The target is a CBS domain protein from Planctomycetia.

Target sequence: MGTASTTPSALRVSSVMQHPVVKLHETDSIQDAVDQLNENHVSALPVVNDDDQLVGILTVTDLLRLVQDAEQSLEDRMTVYENCFWLTELIRDTLGNNEVTTAMSSKPVTAKPDDPLQRVANLMLDHQVHHIPITTEGKQLVGMVSSVDFVRLAATPA

Starting nanobody, numbered sequentially rather than by an antibody scheme: DVQLVESGGGSVQAGGSLRLSCAASGRTSSINAYAWFRQAPGKEREFVVAILLKRGLTSYADSVKGRFTISVDNAKDTVYLQMNSLKPEDTAVYYCAASSLDSETKKLRFYWGLGTQVTVSS

Folding the sequences together gives this model.
Amino acid sequence: MGTASTTPSALRVSSVMQHPVVKLHETDSIQDAVDQLNENHVSALPVVNDDDQLVGILTVTDLLRLVQDAEQSLEDRMTVYENCFWLTELIRDTLGNNEVTTAMSSKPVTAKPDDPLQRVANLMLDHQVHHIPITTEGKQLVGMVSSVDFVRLAATPA
Amino acid sequence: DVQLVESGGGSVQAGGSLRLSCAASGRTSSINAYAWFRQAPGKEREFVVAILLKRGLTSYADSVKGRFTISVDNAKDTVYLQMNSLKPEDTAVYYCAASSLDSETKKLRFYWGLGTQVTVSS
């Protein structure tokens, strides 16, 4: 008998995470990354090596940090990708040939598929991130959870 | 470094027009974009328009699309903002900004002018 609500502590990451994952390869260019972010309407992409092992995460915020005077308030606008379109195009025009590894976070906060979903929520809050790549042993990328996944969960009838 | 000086601000009735100018000086050859921002009393600075010089790509805030036009005179290192169909909510200090590529860090740096006042009366 189901309850009237879903609590994050009752769910495992694997039941909510996005899979298969849209991802970048570590040799992809910043131009490729901007194209993929736009095409998939996302603000972050995990970055993997040839063995599908996670090596980083590239966010629109990482791209905007290439703008030396960017304000902290740009992070709020980064969750709405189109508000920053002109900056990402400027980065494409000037830095697009550089590899994604020059801009990405190389030590992303991650979680496991069998973690409780509440752990992911706490990681997002504690580390002020909106995307958590999901890995297994050996850093194998198997999914990703975003703040949108929590919005979807909240909107879903029990 | 880059210095930016705005001009052309003033008072105008609703429905009127103004043209702002922003003259750039200093290391202007490294400029790769210009932008206009504005700040109304009691509000945060907000984006108005940008132009990326390489492709001439423009991006306008939704609130000014169709009314404002950015243009650049590269020979004079001057960027313009043509503001038509002005509304009282367009009242603000308007700031010119420019970006250039820092050759050492490979990061873009924004430079700001001191601003020019635009007042639109109903």
């Amino acid at each position: 008998m189901g309850t009237a609500s879903t609590t994050p502590s009752a769910l495992r990451v694997s039941s909510v995470m996005q899979h298969p994952v849209v991802k970048l390869h570590e040799t992809d260019s910043i131009q490729d990354a901007v194209d993929q972010l736009n095409e998939n309407h996302v603000s972050a992409l995990p970055v993997v090596n040839d063995d599908d092992q996670l090596v980083g995460i590239l966010t629109v915020t990482d791209l905007l940090r290439l703008v030396q005077d960017a304000e902290q308030s740009l992070e709020d606008r980064m969750t709405v990708y189109e508000n920053c379109f002109w900056l990402t195009e400027l980065i494409r025009d000037t830095l697009g040939n550089n590899e994604v590894t020059t801009a990405m976070s190389s030590k992303p906060v991650t979680a496991k598929p069998d973690d409780p979903l509440q752990r992911v929520a706490n990681l997002m809050l504690d580390h002020q991130v909106h995307h958590i790549p999901i890995t297994t042993e050996g850093k194998q990328l198997v999914g990703m959870v975003s703040s949108v996944d929590f919005v979807r969960l909240a909107a879903t009838p029990a | 470094d880059v210095q930016l000086v705005e001009s052309g601000g003033g008072s105008v009735q609703a429905g009127g027009s103004l043209r702002l100018s922003c003259a750039a000086s200093g290391r202007t050859s490294s400029i790769n974009a210009y932008a206009w921002f504005r700040q109304a009393p009691g509000k945060e600075r907000e984006f108005v328009v940008a132009i990326l010089l390489k492709r001439g790509l423009t991006s306008y805030a939704d609130s000014v699309k169709g009314r404002f036009t950015i243009s650049v005179d590269n020979a004079k290192d001057t960027v313009y903002l043509q503001m038509n169909s002005l509304k009282p909510e367009d009242t603000a200090v308007y700031y010119c900004a420019a970006s250039s590529l820092d050759s050492e860090t490979k990061k873009l740096r924004f430079y700001w002018g001191l601003g020019t006042q635009v007042t639109v009366s109903s």

Every structure and outcome here is a model's prediction, plausible but never checked by experiment.

How does the nanobody respond to L108→V + F110→M in CDR3? The design scores far below the starting sequence and cannot be placed on the target with confidence. Originally, binder L108 forms backbone hydrogen bonds with target L66 and Q68 and lies against V67 and L90, while binder F110 contacts target V67, W86, L87 and L90. A shorter side chain and the loss of a ring may leave this hydrophobic patch underfilled, though either substitution could be responsible.

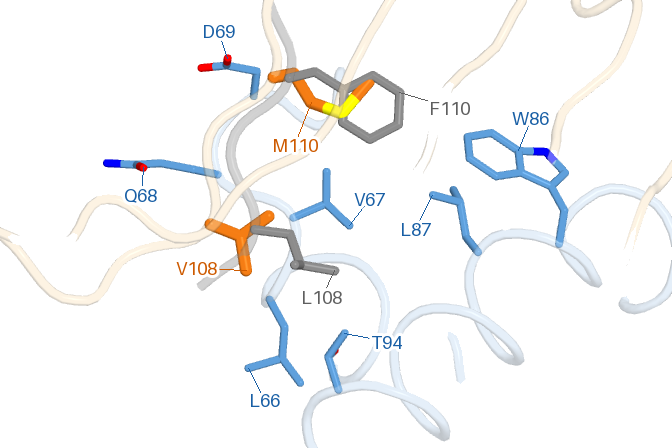
L108→V + F110→M laid onto the earlier pose near target V67, W86 and L87, with old side chains gray, new ones orange and target residues blue. Dashes in these pictures mark polar contacts in a single prediction; the text counts only contacts that most of the models share.

What comes of A33→M in CDR1 + S59→G in CDR2? The pair is predicted to be neutral, so the starting sequence remains the current lead. Methionine keeps alanine's contact with target L90 and also reaches W86, while glycine gives up serine's faint touch on target F85 and W86. A small gain and a small loss may cancel, or neither may matter much.

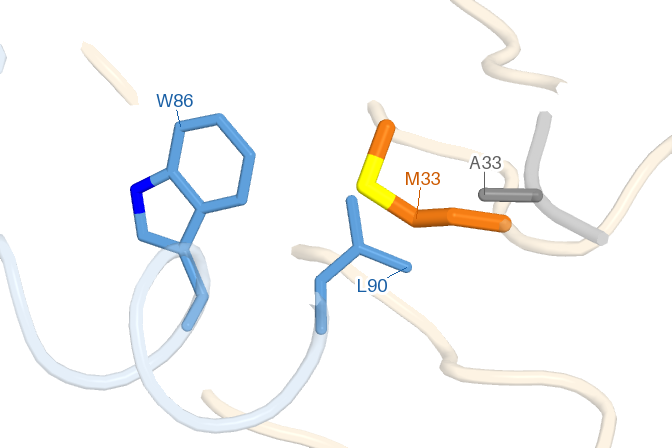
A33→M beside target W86 and L90.

What is the effect of R55→L in CDR2? It is predicted to impair binding severely, and no reliable pose emerges. Binder R55 forms salt bridges with E89 and D93, acidic residues one turn apart on a target helix. Leucine cannot pair with either charge, which probably removes an important anchor.

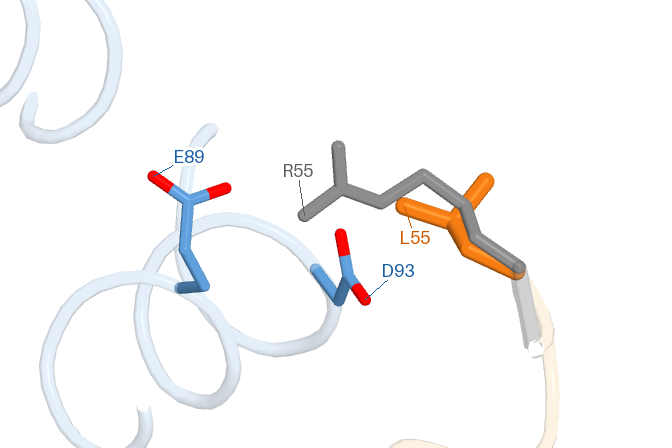
R55→L laid onto the earlier pose near target E89 and D93.

How does L108→F in CDR3 fare on its own? This design is expected to be a much weaker binder, with its placement uncertain. Leucine fits against target V67 and L90 while its backbone pairs with L66 and Q68. Phenylalanine is also hydrophobic, so the likely difficulty is shape: a rigid ring may not fit where the two backbones come so close.

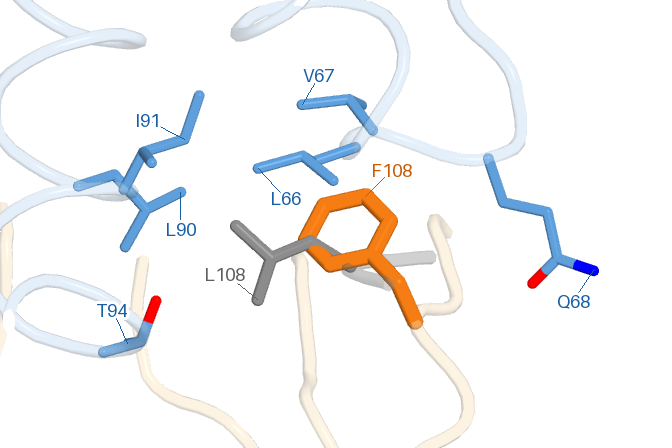
L108→F laid onto the earlier pose among target L66, V67, Q68 and L90.

What does S99→V in CDR3 do? It is predicted to improve binding, and this design becomes the current lead. Serine only grazes target L90, whereas valine rests against target W86, plausibly a better match for that large aromatic ring. The pose also shifts. Binder F37 moves from target W86 to M78, and binder R55 and S59 gain contact with target R92 and F85, respectively. Binder N32 leaves target T94, and binder K107 leaves target L66. The benefit may therefore extend beyond valine itself.

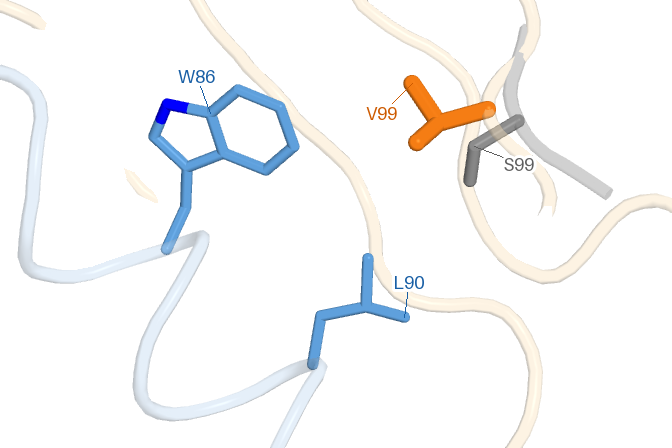
S99→V near target W86 and L90, with the old binder laid onto the new pose.

Where does L52→I + L57→S in CDR2 leave the design? It scores far below the current lead. Isoleucine keeps contact with target L90 but trades E89 for D93. Serine loses leucine's contacts with target F85 and E89 and merely brushes D93. Nearby, binder R55 loses its salt bridge to target E89, and binder K54 comes away from target D93. Together, the two leucines seem to position this loop on the helix.

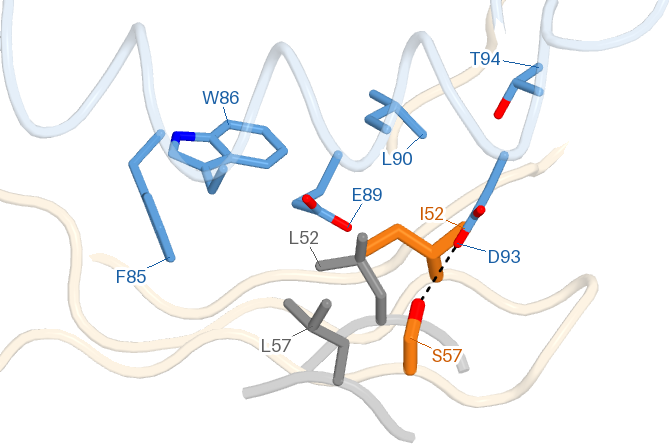
L52→I + L57→S near target F85, E89, L90 and D93.

What about L52→Y alone? The substitution is expected to hurt greatly, and the model finds no trustworthy pose. Binder L52 lies against target E89 and L90, where a bulky ring with a polar tip may be hard to accommodate. Together with the isoleucine design, this suggests a preference for leucine's particular shape.

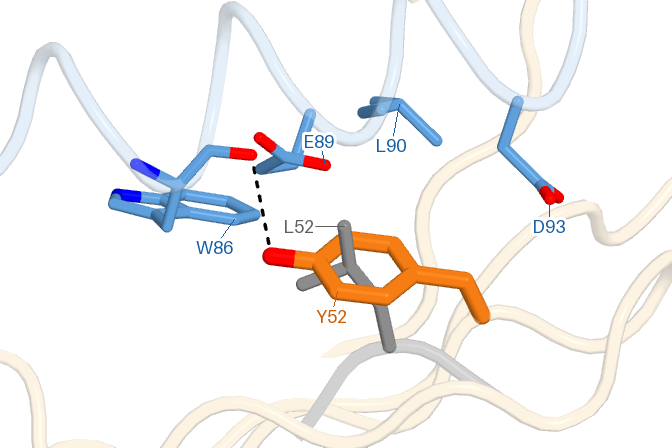
L52→Y beside target W86, E89, L90 and D93.

How does L57→R in CDR2 compare with the current lead? It is predicted to be deleterious. Arginine forms a salt bridge with target E89 but gives up leucine's packing against F85 and E89. Binder S59 also loses target F85, and binder R55 loses target R92, although binder W112 gains target R77. Since binder R55 already pairs with that glutamate, another positive charge may be worth less than the nonpolar contact it replaces.

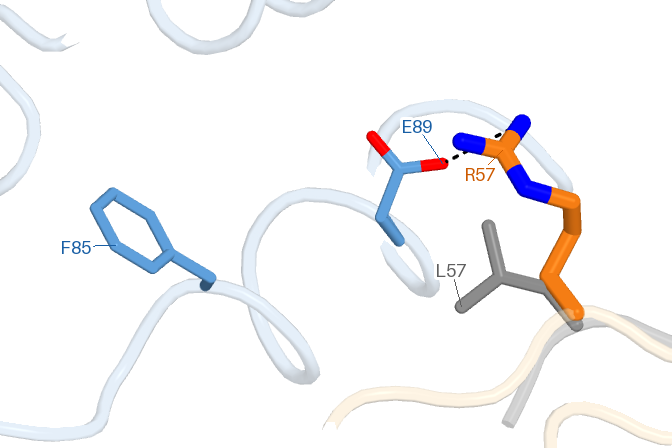
L57→R next to target F85 and E89.

What follows from L101→Y + L108→Q in CDR3? Predicted binding is badly impaired, and the pose is unresolved. In the current lead, binder L101 nestles among target V67, L90, I91, T94 and L95. Binder L108 touches target V67 and now makes its backbone hydrogen bonds with Q68 and A70. Both replacements bring polar groups into largely hydrophobic surroundings, a likely cost that cannot be divided between them.

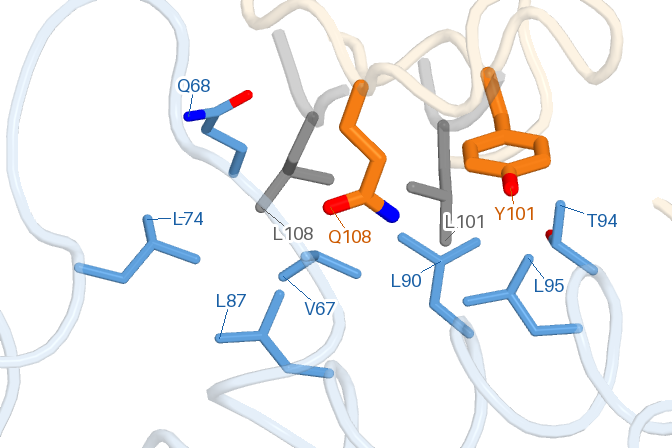
L101→Y + L108→Q laid onto the earlier pose near target V67, Q68, L90 and L95.

How is binding affected by R55→K in CDR2 + S103→T in CDR3? The design is expected to be a far weaker binder, with no dependable pose. Binder R55 bridges target E89 and D93 despite the like charge of target R92 nearby, while binder S103 only skims target T94 and L95. Lysine keeps the charge but lacks arginine's broad, hydrogen-bonding tip, which may be needed to engage both acids. Threonine could also contribute to the drop.

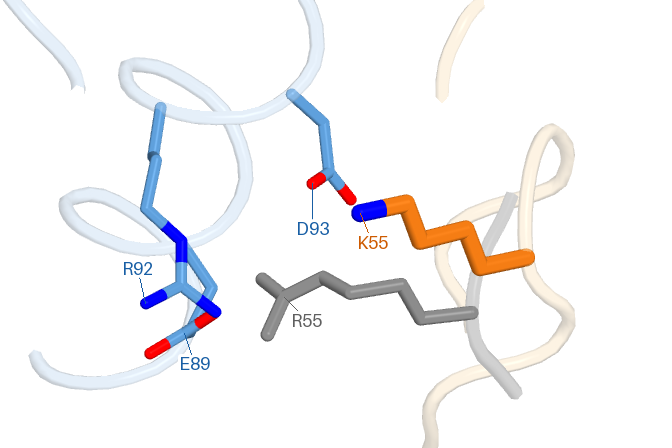
R55→K among target E89, R92 and D93.

What happens with A50→E + K54→R in CDR2? The pair is predicted to be strongly deleterious and leaves the binder without a convincing position. Binder A50 sits against target W86, and binder K54 lies along target D93, hydrogen bonding to its backbone. Crowding a charged glutamate against the tryptophan seems the likelier problem, but neither substitution is tested alone.

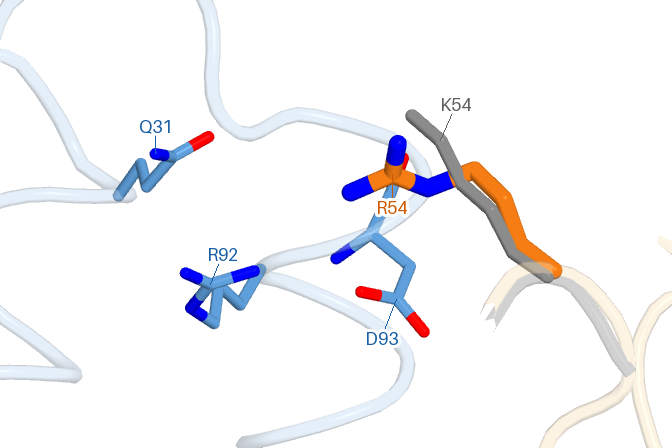
K54→R laid onto the earlier pose near target R92 and D93.

How does the design do with R55→Y in CDR2 + L108→A in CDR3? It scores well below the current lead, by a wide margin, and its pose is uncertain. Tyrosine cannot reproduce arginine's salt bridges to target E89 and D93, and alanine removes most of the side chain that meets target V67. Each position has already proved sensitive to a single substitution, so both may contribute.

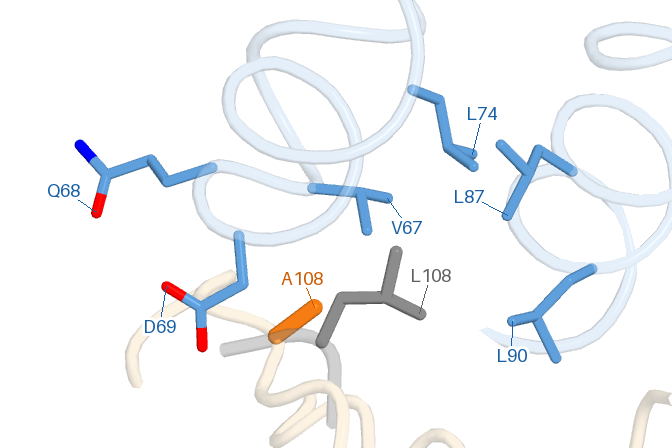
L108→A near target V67, Q68, L87 and L90.

What results from T105→I + K106→Q in CDR3? This design is expected to be a stronger binder and takes over as the current lead. Threonine has no stable contact, and isoleucine only brushes target Q68. Glutamine retains lysine's contact with target L95, losing a backbone hydrogen bond to Q68 but gaining a hydrogen bond to N98. The pose shifts too: binder N32, A33 and F37 return to target T94, L90 and W86, respectively, while binder K54 loses its hydrogen bond to target D93. Either substitution, or the repositioning, could account for the gain.

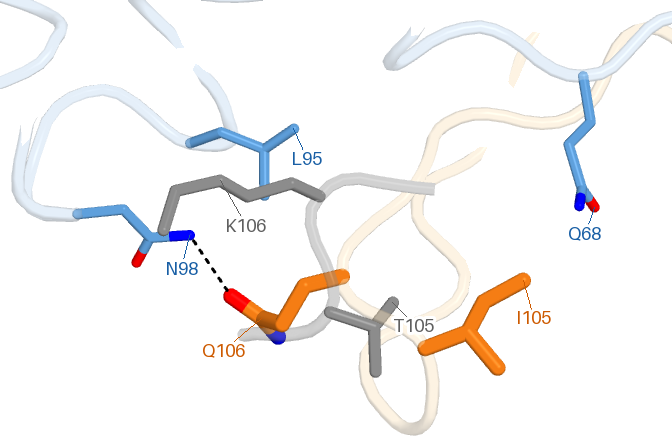
T105→I + K106→Q near target Q68, L95 and N98, with the old binder laid onto the new pose.

What does Q106→F in CDR3 bring? It is expected to hurt substantially. Phenylalanine touches target L95, N98 and T102 but cannot make glutamine's hydrogen bond to N98, and binder F37 loses target W86. This site appears to suit a flexible side chain with a polar end better than a ring.

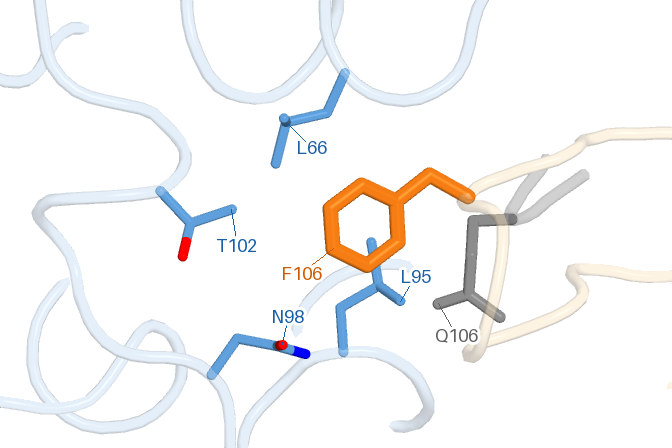
Q106→F near target L95, N98 and T102, with the old binder laid onto the new pose.

How do N32→D in CDR1 + A50→L in CDR2 perform? Together they are predicted to impair binding. Aspartate still touches target T94, and leucine still touches target W86. Around them, binder A33, L52 and K54 lose target L90, W86 and D93, respectively, while other contacts appear, including binder F110 with target L90. The larger leucine may displace its neighbors, or aspartate may be unwelcome near an acidic helix, but the contacts do not settle it.

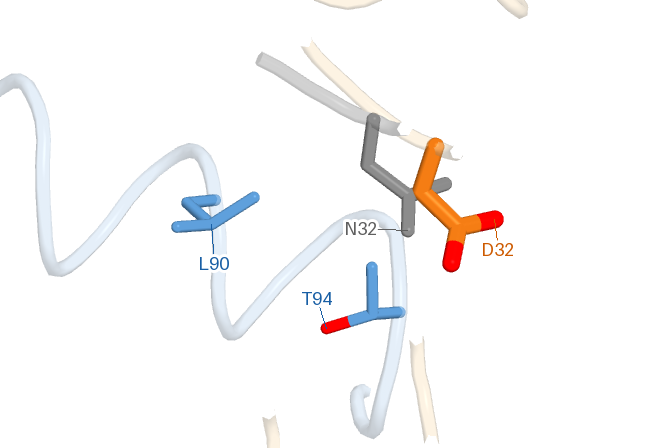
N32→D beside target L90 and T94.

What is the outcome of K54→Q in CDR2 + R109→W in CDR3? The pair is predicted to be beneficial and is carried forward in the current lead. Glutamine keeps lysine's contact with target D93. Where arginine only grazes target Q68, tryptophan spreads across Q68, D69 and A70. Binder F37 and F47 also reach target C84. Binder R55 is no longer close to the like charge of target R92, although binder R45 approaches target R77. Tryptophan's broad coverage is an appealing explanation, but its effect is not isolated.

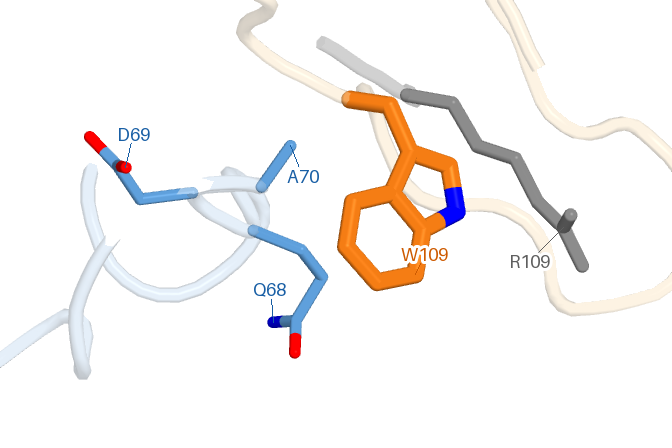
R109→W alongside target Q68, D69 and A70.

How does K107→E + F110→R in CDR3 turn out? Binding is predicted to be greatly impaired, and no pose is credible. Binder K107 rests on target L66 and Q68. Binder F110 sits among target V67, Y81, W86 and L87, with backbone hydrogen bonds to Q68 and A70. Burying arginine in that hydrophobic cluster is probably costly, and the charge reversal at binder position 107 may add to the damage.

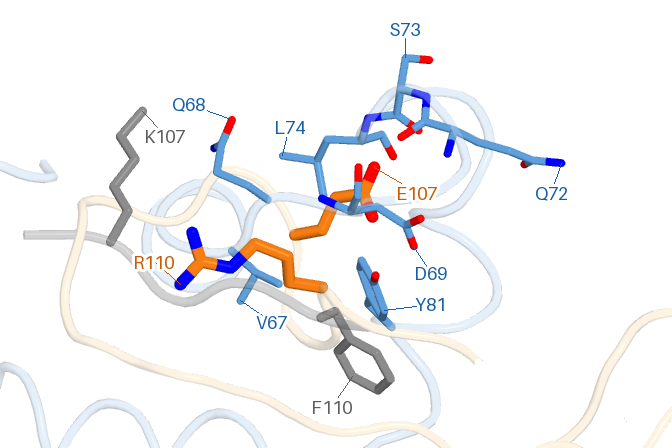
K107→E + F110→R laid onto the earlier pose near target V67, Q68, D69 and Y81.

What does Q106→F do in the design that now carries Q54 and W109? It again scores far below the current lead. The ring touches target L66, L95 and T102, but the hydrogen bond to N98 is gone. The pose shifts, taking binder A33, A35 and F37 off target L90, W86 and V80, respectively, and returning binder R55 to the like charge of target R92. The repeat supports keeping a polar side chain here.

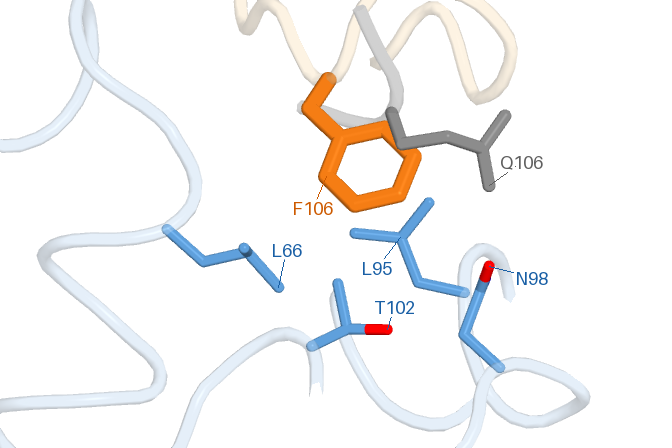
Q106→F near target L66, L95, N98 and T102.

The best design overall carries K54→Q + S99→V + T105→I + K106→Q + R109→W. It has a confidently modelled interface and is expected to be a much stronger binder than the starting nanobody.

Final sequence: DVQLVESGGGSVQAGGSLRLSCAASGRTSSINAYAWFRQAPGKEREFVVAILLQRGLTSYADSVKGRFTISVDNAKDTVYLQMNSLKPEDTAVYYCAAVSLDSEIQKLWFYWGLGTQVTVSS

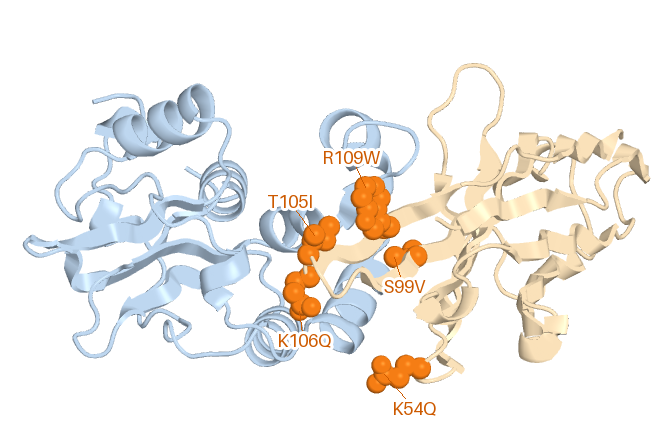
The final complex, with the target pale blue, the binder pale orange and side chains that differ from the start as orange spheres.

The predictions favor a binder whose CDR3 pairs its backbone with the target stretch from L66 to A70 and fills the adjoining hydrophobic surface. That means leucine at binder position 108 and phenylalanine at 110, with leucine at 101 toward target T94 and L95 and valine at 99 against target W86 and L90. Glutamine at binder position 106 reaches target N98, and tryptophan at 109 covers target Q68 to A70, though each arrived with a second substitution. In CDR2, the predictions favor arginine at 55 for target E89 and D93, leucines at 52 and 57, and a small residue at 50 against target W86. They argue against replacing binder R55, placing larger rings at binder positions 52, 106 or 108, putting charges into the hydrophobic patch, or trading snug nonpolar packing for an extra salt bridge.